Biochemist: The target is the TFIIS N-terminal domain of transcription elongation factor S-II from Saccharomyces cerevisiae: EVLVHVKNLEKNKSNDAAVLEILHVLDKEFVPTEKLLRETKVGVEVNKFKKSTNVEISKLVKKMISSWKDAINKN

The starting antibody Fv is: VH: QVQLVQSGAEVKKPGASVKVSCKAFGYTSTRYVMHWVRQAPGQGLEWVGWIIFGNGYTRYAQKFQGRVTMTRDTSISTAYMELSRLRSDDTAVYYCARSSFPGLPQFDSWGQGTMVTVSS VL: DIQMTQSPSSVSASVGDRVTIACQASQYINNNLNWYQQRPGKAPQLLIYKASTLHSGVPSRFSGSGSGTDFTLTINSLQPEDFATYYCQQNQSFERTFGGGTKLEIK

Modelled complex:
């Protein structure tokens, strides 16, 4: 599930198309909780792409991280 | 193993639309990516776009932006590609091709192809 | 987008021959290149992904090499079922592109 996507993100970190596909899945389907973020390290791995030279990737990551922080903080 | 079965051949006039279906058979998850690739007679392969089957996100080749819509119905394991405002150079065999997981670069299963002929 | 150039456009060969097909990308694509085989009247089938990794069930007489912009597909000891058209395809960019194909014909 999430762990498979996190592993594939690392394996494919140099392939922008692969990274973007995985991020779109995580953006839509991952429901952030503090426990899941801690256990899976998905936040850490996704955040590595925040400064990607691919503008589409960096924009998506910034949106995702902000959205996940907001979701956790409201609980 | 997954088998992809596409809808039958279509003959259309210029200006019409066509909707091709691609049904997946076998033991499958909803997390795969369905790609569409076309091939004009005697020509090479041309990528049209993809849909992430589980969430419905789509991306299209720029050439087809505004004319193509990809959808899916998860309850019947079927993906669709609709191409509008058809013209004669849209005559081609249209293939669905599956990537087993998001981020995998390869198309590991292909449908049999659907011939779409556009003629006046 | 990234243009893929295949050469030759066709090659004539005999059973048992060694055949090499080239594919060149217009930009650096690392190893993000796949090879497909298309037999006449059939859908394409995956042969090789990530430049050099054989897909499950593909005979070991097929091999791929290269990185960056220059890639090759090699078929050792050509068999009758290998007469087909071969396509390279990059997946470095979101918008996938294919080479123009190489038709391998029996001599």
């Amino acid at each position: 599930e999430v762990l498979v996507h996190v592993k594939n993100l690392e394996k494919n970190k140099s392939n922008d198309a692969a990274v973007l596909e995985i991020l779109h899945v995580l953006d839509k389907e991952f429901v952030p909780t503090e426990k899941l973020l801690r256990e899976t390290k998905v936040g850490v791995e996704v955040n590595k792409f925040k400064k990607s030279t691919n503008v589409e990737i960096s924009k998506l990551v910034k949106k995702m991280i902000s959205s996940w922080k907001d979701a956790i903080n409201k609980n | 193993q997954v088998q992809l079965v596409q809808s039958g051949a279509e003959v259309k006039k210029p200006g019409a639309s066509v909707k091709v279906s691609c049904k997946a058979f076998g033991y499958t998850s909803t997390r795969y990516v369905m790609h569409w690739v076309r091939q004009a007679p005697g020509q090479g392969l041309e990528w049209v776009g993809w849909i992430i089957f589980g969430n419905g996100y789509t991306r299209y080749a720029q050439k087809f932006q505004g004319r193509v819509t990809m959808t899916r119905d998860t309850s019947i394991s079927t993906a669709y590609m609709e191409l509008s405002r058809l013209r004669s150079d849209d005559t081609a065999v249209y293939y669905c091709a599956r990537s087993s997981f998001p981020g995998l670069p390869q198309f590991d299963s292909w449908g049999q192809g659907t011939m779409v002929t556009v003629s006046s | 987008d990234i243009q893929m150039t295949q050469s030759p456009s066709s090659v004539s060969a005999s059973v048992g021959d060694r055949v090499t097909i080239a594919c060149q990308a217009s930009q650096y694509i690392n190893n993000n290149l796949n090879w497909y085989q298309q037999r006449p009247g059939k859908a394409p089938q995956l042969l090789i992904y990530k430049a050099s990794t054989l897909h499950s069930g593909v005979p070991s007489r097929f091999s791929g090499s290269g990185s960056g912009t220059d890639f090759t597909l090699t078929i050792n000891s050509l068999q009758p079922e290998d007469f087909a058209t071969y396509y390279c395809q990059q997946n470095q960019s979101f918008e996938r592109t294919f080479g123009g194909g190489t038709k391998l014909e029996i001599k």

Structural biologist: Every structure and binding outcome here is a prediction, with no experimental measurement behind it.

Biochemist: With each chain numbered sequentially, the first round changes light-chain Q to N at position 92 and F to V at position 94. Would you keep this variant or drop it?

Structural biologist: The starting Fv has no reliable placement on the target, so the old residues' contacts are unknown. Either choice would do, as predicted binding hardly shifts. The variant cannot be placed either, and the start remains our baseline.

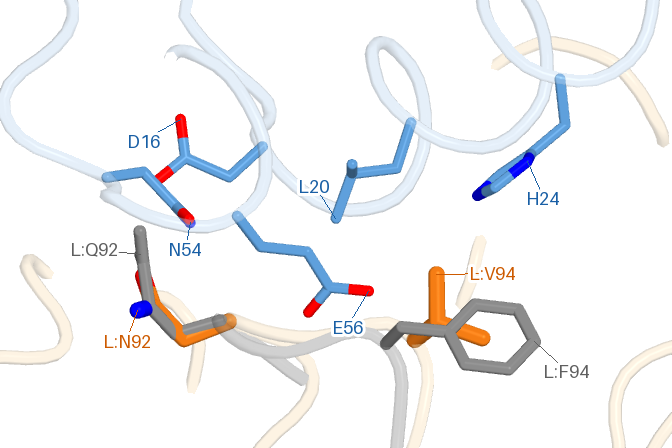
Light-chain Q to N at position 92 and F to V at position 94, with the old binder overlaid on the new pose, old side chains gray, new ones orange, and target D16, L20, H24, N54 and E56 blue. These views use one predicted model apiece and draw its polar contacts as dashes; some don't hold up in repeat predictions, and the text doesn't count them.

Biochemist: Would you expect heavy-chain N to E at position 55 to help engage the target?

Structural biologist: N55, in CDR-H2, has no assignable partner. No, modelled engagement seems unaffected. The added negative charge leaves the pose unsettled, and the baseline keeps N55.

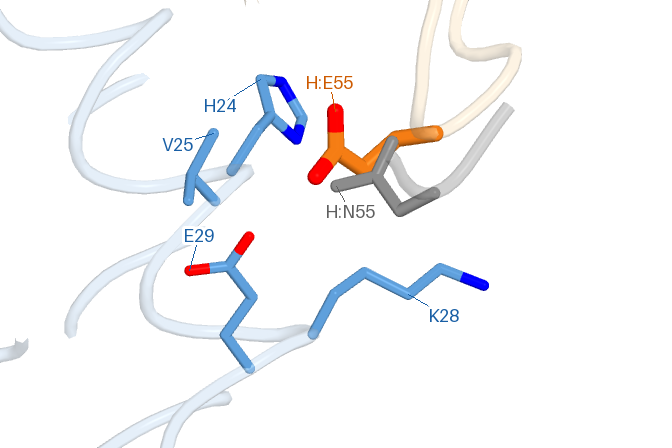
Heavy-chain N to E at position 55, with target H24, V25, K28 and E29.

Biochemist: Does a variant with heavy-chain I to M at position 52 and light-chain N to T at position 32 lose affinity?

Structural biologist: These sit in CDR-H2 and CDR-L1, both without defined contacts. No, predicted affinity is roughly preserved. Placement stays uncertain, and neither mutation is carried forward.

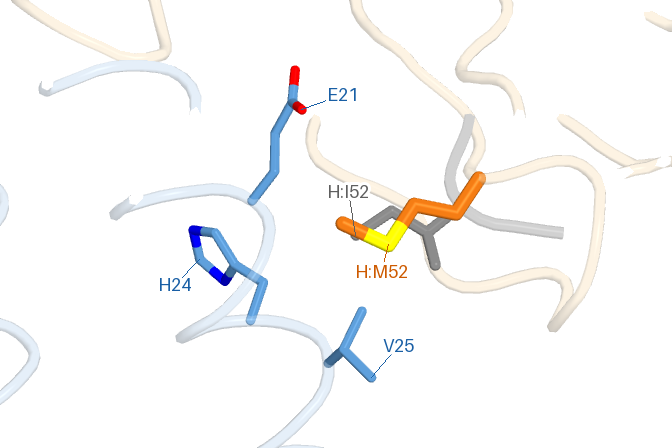
Heavy-chain I to M at position 52, with target E21, H24 and V25.

Biochemist: How does heavy-chain G to M at position 103 fare against the baseline?

Structural biologist: G103 lies in CDR-H3, its partners unresolved. The variant is predicted to fare worse, so glycine stays. There is still no dependable pose, though the loop may need glycine's small size or backbone freedom.

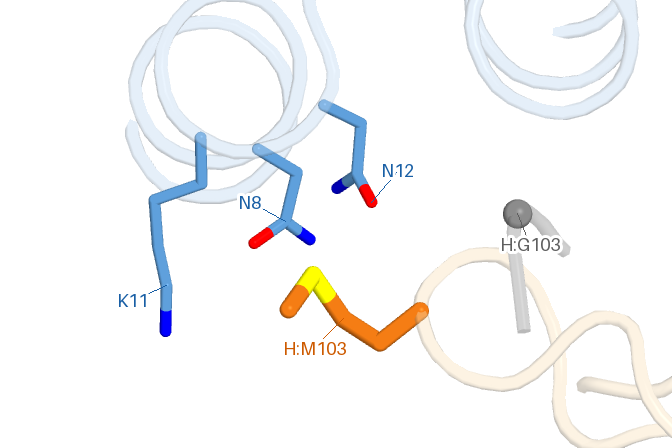
Heavy-chain G to M at position 103, overlaid in the new pose, with target N8, K11 and N12.

Biochemist: What's the verdict on heavy-chain P to M at position 102?

Structural biologist: This neighboring CDR-H3 residue also lacks assigned contacts. The verdict is unfavorable: weaker predicted binding. No clear interface emerges, but proline restricts the backbone, and methionine may loosen a useful loop shape.

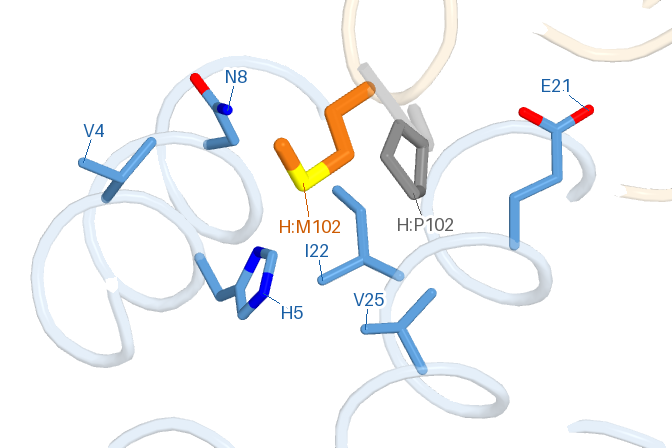
Heavy-chain P to M at position 102, with target V4, H5, N8, E21, I22 and V25.

Biochemist: Does heavy-chain P to K at position 102 make a better binder?

Structural biologist: We start from the same unplaced proline. No, the prediction is a worse one, again without a trustworthy pose. Both a charged and a nonpolar replacement hurt, which suggests that losing the ring is the problem.

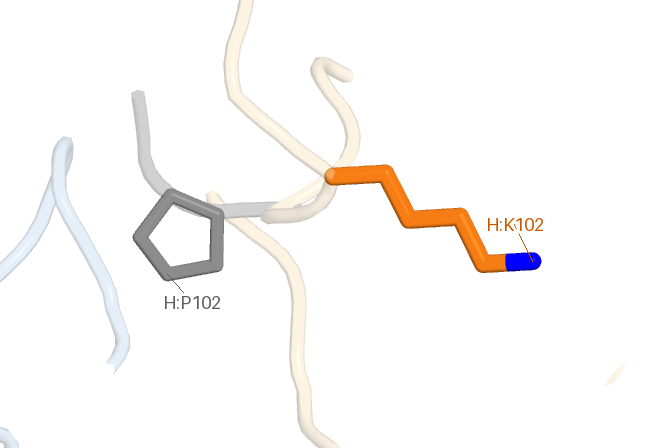
Heavy-chain P to K at position 102, overlaid in the new pose, with no target residue near enough to draw.

Biochemist: Would you keep or drop heavy-chain V to Y at position 33 together with Y to K at position 57?

Structural biologist: Neither V33 in CDR-H1 nor Y57 in CDR-H2 has known partners. Drop the pair; computed binding suffers. With two mutations and no settled pose, I cannot say which is responsible.

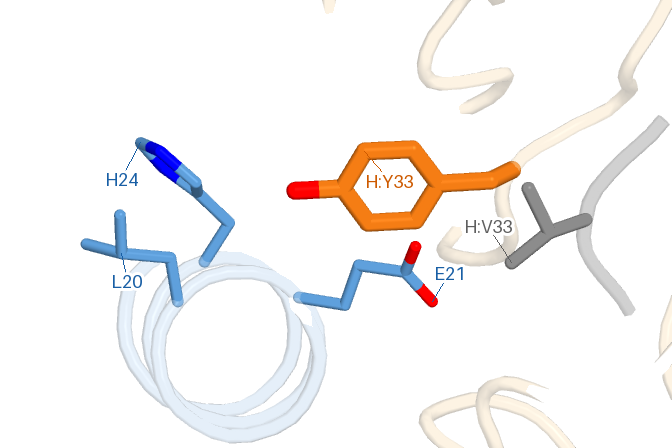
Heavy-chain V to Y at position 33, with target L20, E21 and H24.

Biochemist: Should heavy-chain Y to L at position 57 plus P to W at position 102 help engagement?

Structural biologist: The contacts of both old residues are undefined. No, the pair is expected to hinder it, and placement stays unclear. That fits the earlier proline replacements, although the leucine could contribute.

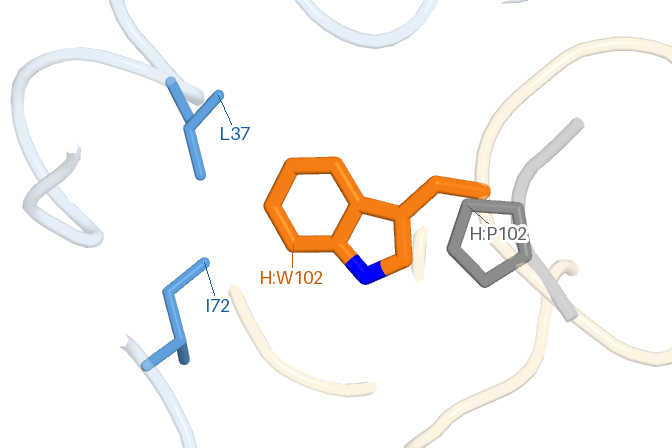
Heavy-chain P to W at position 102, overlaid in the new pose, with target L37 and I72.

Biochemist: Does combining heavy-chain G to S at position 54 with light-chain F to D at position 94 cost affinity?

Structural biologist: G54 in CDR-H2 and F94 in CDR-L3 have no assignable contacts. No, predicted affinity rises, and this becomes the baseline. A credible pose now appears: heavy-chain S54 hydrogen bonds to target E29, and light-chain D94 rests against target L20, though near the like-charged target E56. The new hydroxyl may help anchor CDR-H2, but neither mutation can be credited alone.

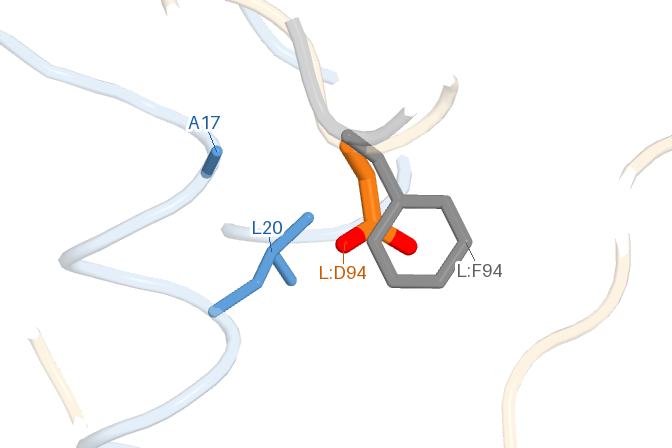
Light-chain F to D at position 94, with target A17 and L20.

Biochemist: How does heavy-chain R to S at position 31 fare alongside light-chain N to S at position 30?

Structural biologist: Heavy-chain R31, in CDR-H1, lies against target E1 and forms a salt bridge with it, while light-chain N30 only grazes target S14. The pair fares worse in the prediction. Heavy-chain S31 hydrogen bonds to E1, light-chain S30 has no steady partner, and light-chain Q92 loses a backbone bond to target A17, among other shifts. Losing the charge pair is a plausible cause, though this round does not isolate it.

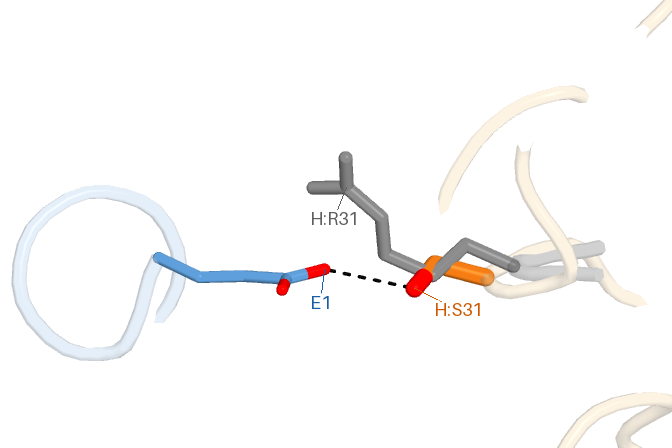
Heavy-chain R to S at position 31, with target E1.

Biochemist: What's the verdict on light-chain N to S at position 32?

Structural biologist: N32 hydrogen bonds to N15 in a target loop and packs against it. The verdict is mildly favorable: slightly stronger predicted binding, so serine joins the baseline. It keeps the hydrogen bond without the packing, perhaps because a shorter polar side chain fits more easily there.

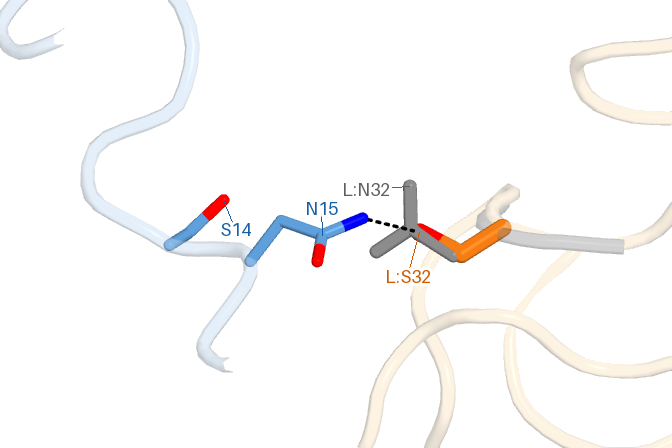
Light-chain N to S at position 32, with target S14 and N15.

Biochemist: Does heavy-chain Y to Q at position 57 make a better binder?

Structural biologist: Y57 lies against H24 and K28 on a target helix and hydrogen bonds to target D27. Yes, it is predicted to, and the mutation is carried forward. Glutamine keeps both packing contacts but loses the hydrogen bond, so the contacts do not explain the gain.

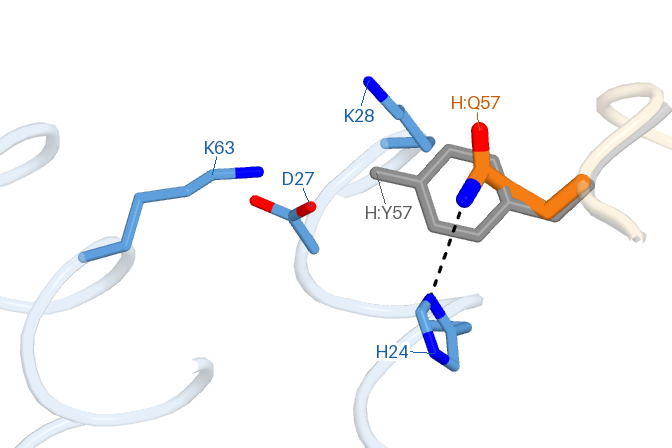
Heavy-chain Y to Q at position 57, with target H24, D27, K28 and K63.

Biochemist: Would you keep or drop heavy-chain L to I at position 104 with light-chain S to N at position 32?

Structural biologist: Heavy-chain L104, in CDR-H3, just brushes target E21, and light-chain S32 bonds to target N15. Drop it; predicted binding probably suffers. Isoleucine is equally peripheral, while asparagine regains its packing on N15. Elsewhere, new hydrogen bonds reach target S14 and N12, but heavy-chain I52 leaves target H24 and light-chain N91 loses its bond to N15. Undoing the earlier serine mutation may account for some of this.

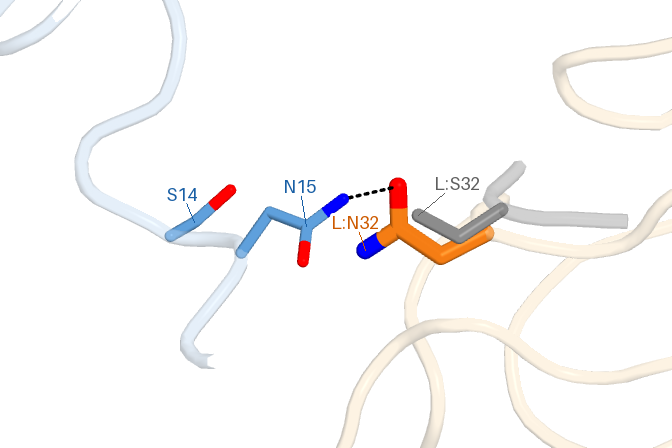
Light-chain S to N at position 32, with target S14 and N15.

Biochemist: On this baseline, would you expect heavy-chain G to M at position 103 to help?

Structural biologist: The G103 backbone now hydrogen bonds to target E21. No, it is predicted to hinder engagement severely. The Fv can no longer be placed reliably, possibly because such a close backbone approach leaves no room for a side chain.

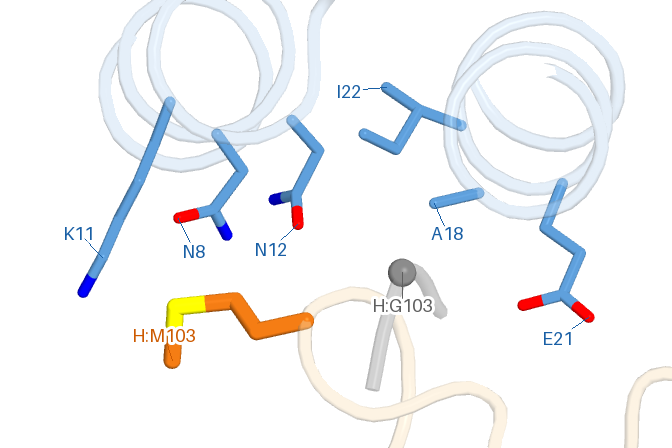
Heavy-chain G to M at position 103, with target N8, K11, N12, A18, E21 and I22.

Biochemist: Does heavy-chain G to N at position 103 lose affinity?

Structural biologist: The starting contact is that same backbone bond to target E21. Yes, predicted affinity falls sharply, and the pose becomes uncertain. A smaller, polar replacement fails too, which points to a need for glycine's compactness or its unusual backbone angles.

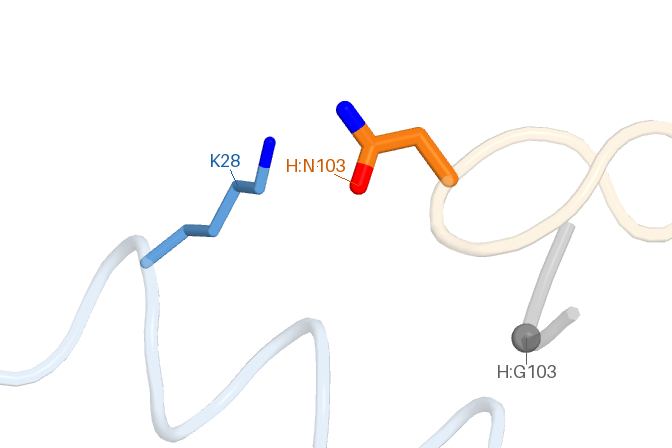
Heavy-chain G to N at position 103, overlaid in the new pose, with target K28.

Biochemist: How does light-chain Q to N at position 92 fare on its own?

Structural biologist: In CDR-L3, the Q92 side chain hydrogen bonds to the backbone of target S14, while its main chain pairs with those of target D16 and A17. The variant is predicted to fare far worse. Asparagine keeps the main-chain bonds but loses S14, likely because it is one methylene shorter. A new bond from light-chain N30 to S14 does not make up for it. In the first round, this mutation may have had no settled interface to disrupt.

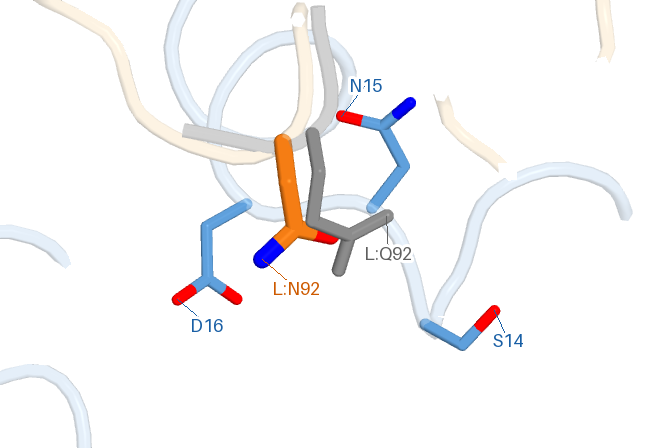
Light-chain Q to N at position 92, with target S14, N15 and D16.

Biochemist: What's the verdict on light-chain N to I at position 91?

Structural biologist: N91 bonds to target N15 through its own backbone. The verdict is unfavorable: weaker computed binding. Isoleucine preserves that bond, but light-chain Q92 loses its link to target D16 and light-chain D94 comes off target L20. A branched, hydrophobic side chain may distort CDR-L3 enough to displace those neighbors.

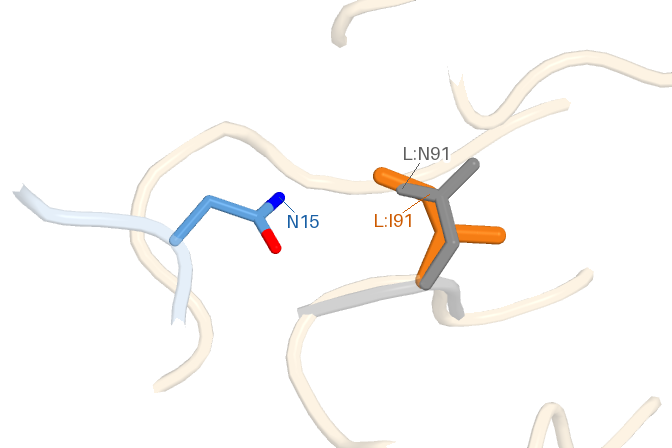
Light-chain N to I at position 91, with target N15.

Biochemist: Does heavy-chain P to A at position 102 make a better binder?

Structural biologist: P102 sits against target E21 and V25. No, it is predicted to make a worse one. The pose shifts, with alanine touching target I22 and bonding through its backbone to target N12 and E21. CDR-H2 gains hydrogen bonds, but heavy-chain W50 loses its packing on E21, and heavy-chain I52 loses target H24 and V25. As with the other replacements, proline's rigid shape may be what is missing, and extra hydrogen bonds do not compensate.

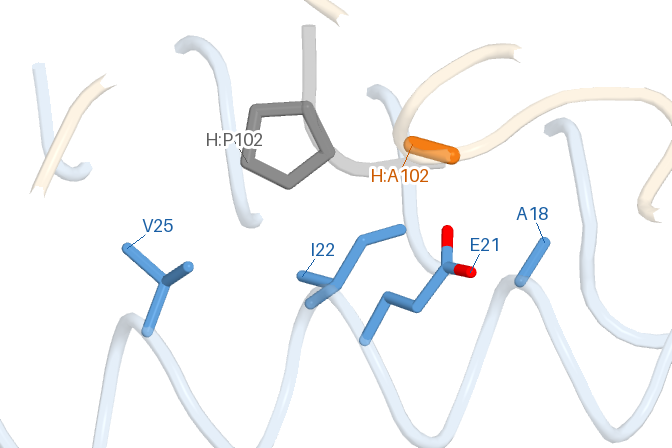
Heavy-chain P to A at position 102, with target A18, E21, I22 and V25.

Biochemist: Would you keep or drop heavy-chain R to Y at position 31?

Structural biologist: R31 makes the salt bridge to target E1. Drop it; predicted binding suffers greatly, and no dependable pose remains. Tyrosine, like the earlier serine, lacks a positive charge, which suggests the bridge helps hold the Fv in place.

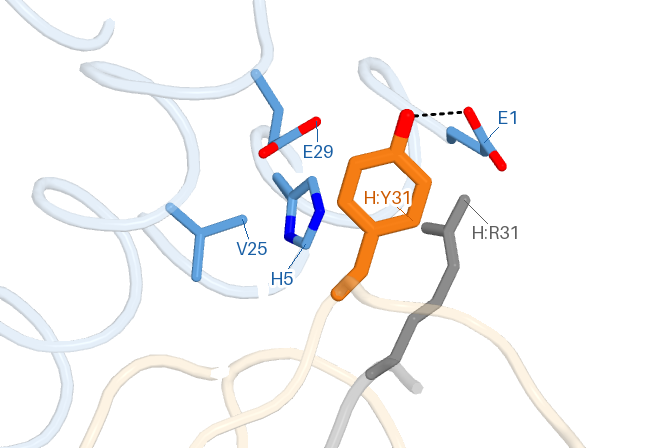
Heavy-chain R to Y at position 31, with target E1, H5, V25 and E29.

Biochemist: Which design comes out best overall?

Structural biologist: It combines heavy-chain G to S at position 54 and Y to Q at position 57 with light-chain N to S at position 32 and F to D at position 94. Its predicted binding is far better than the start's, with moderate confidence in the interface.

Its sequence is: VH: QVQLVQSGAEVKKPGASVKVSCKAFGYTSTRYVMHWVRQAPGQGLEWVGWIIFSNGQTRYAQKFQGRVTMTRDTSISTAYMELSRLRSDDTAVYYCARSSFPGLPQFDSWGQGTMVTVSS VL: DIQMTQSPSSVSASVGDRVTIACQASQYINNSLNWYQQRPGKAPQLLIYKASTLHSGVPSRFSGSGSGTDFTLTINSLQPEDFATYYCQQNQSDERTFGGGTKLEIK

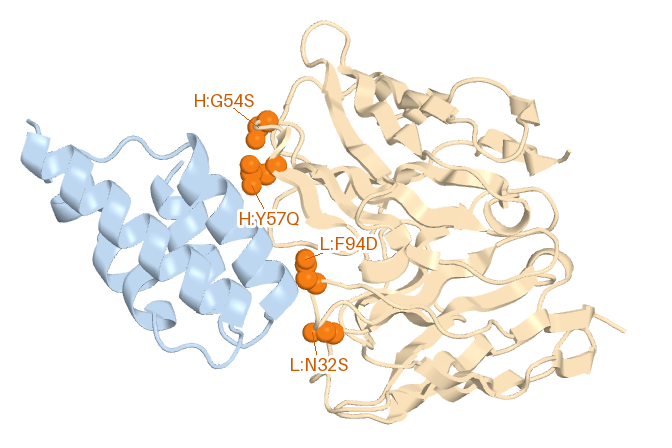
The whole final complex, with the target pale blue, the binder pale orange and side chains that differ from the start as orange spheres.

Biochemist: What does this target want from a binder?

Structural biologist: The predictions favor arginines facing its glutamates: heavy-chain R31 with target E1, heavy-chain R59 with target E56, and light-chain R96 with target E21, though only the first is probed by mutation. Heavy-chain W50, I52 and Q57 cover the target helix from E21 to K28, with glutamine preferred over tyrosine at 57. Small, polar heavy-chain S54 and N55 bond to target E29, and aromatic heavy-chain F101 covers target V4 and H5. Beside it, rigid heavy-chain P102 and compact G103 meet target E21.

Along target S14 to A17, the predictions favor polar light-chain residues: asparagine at 91, glutamine's reach at 92 and, slightly, serine at 32. They argue against removing the charge at heavy-chain 31, replacing the heavy-chain proline or glycine, shortening light-chain Q92, or putting a branched hydrophobic residue at light-chain 91.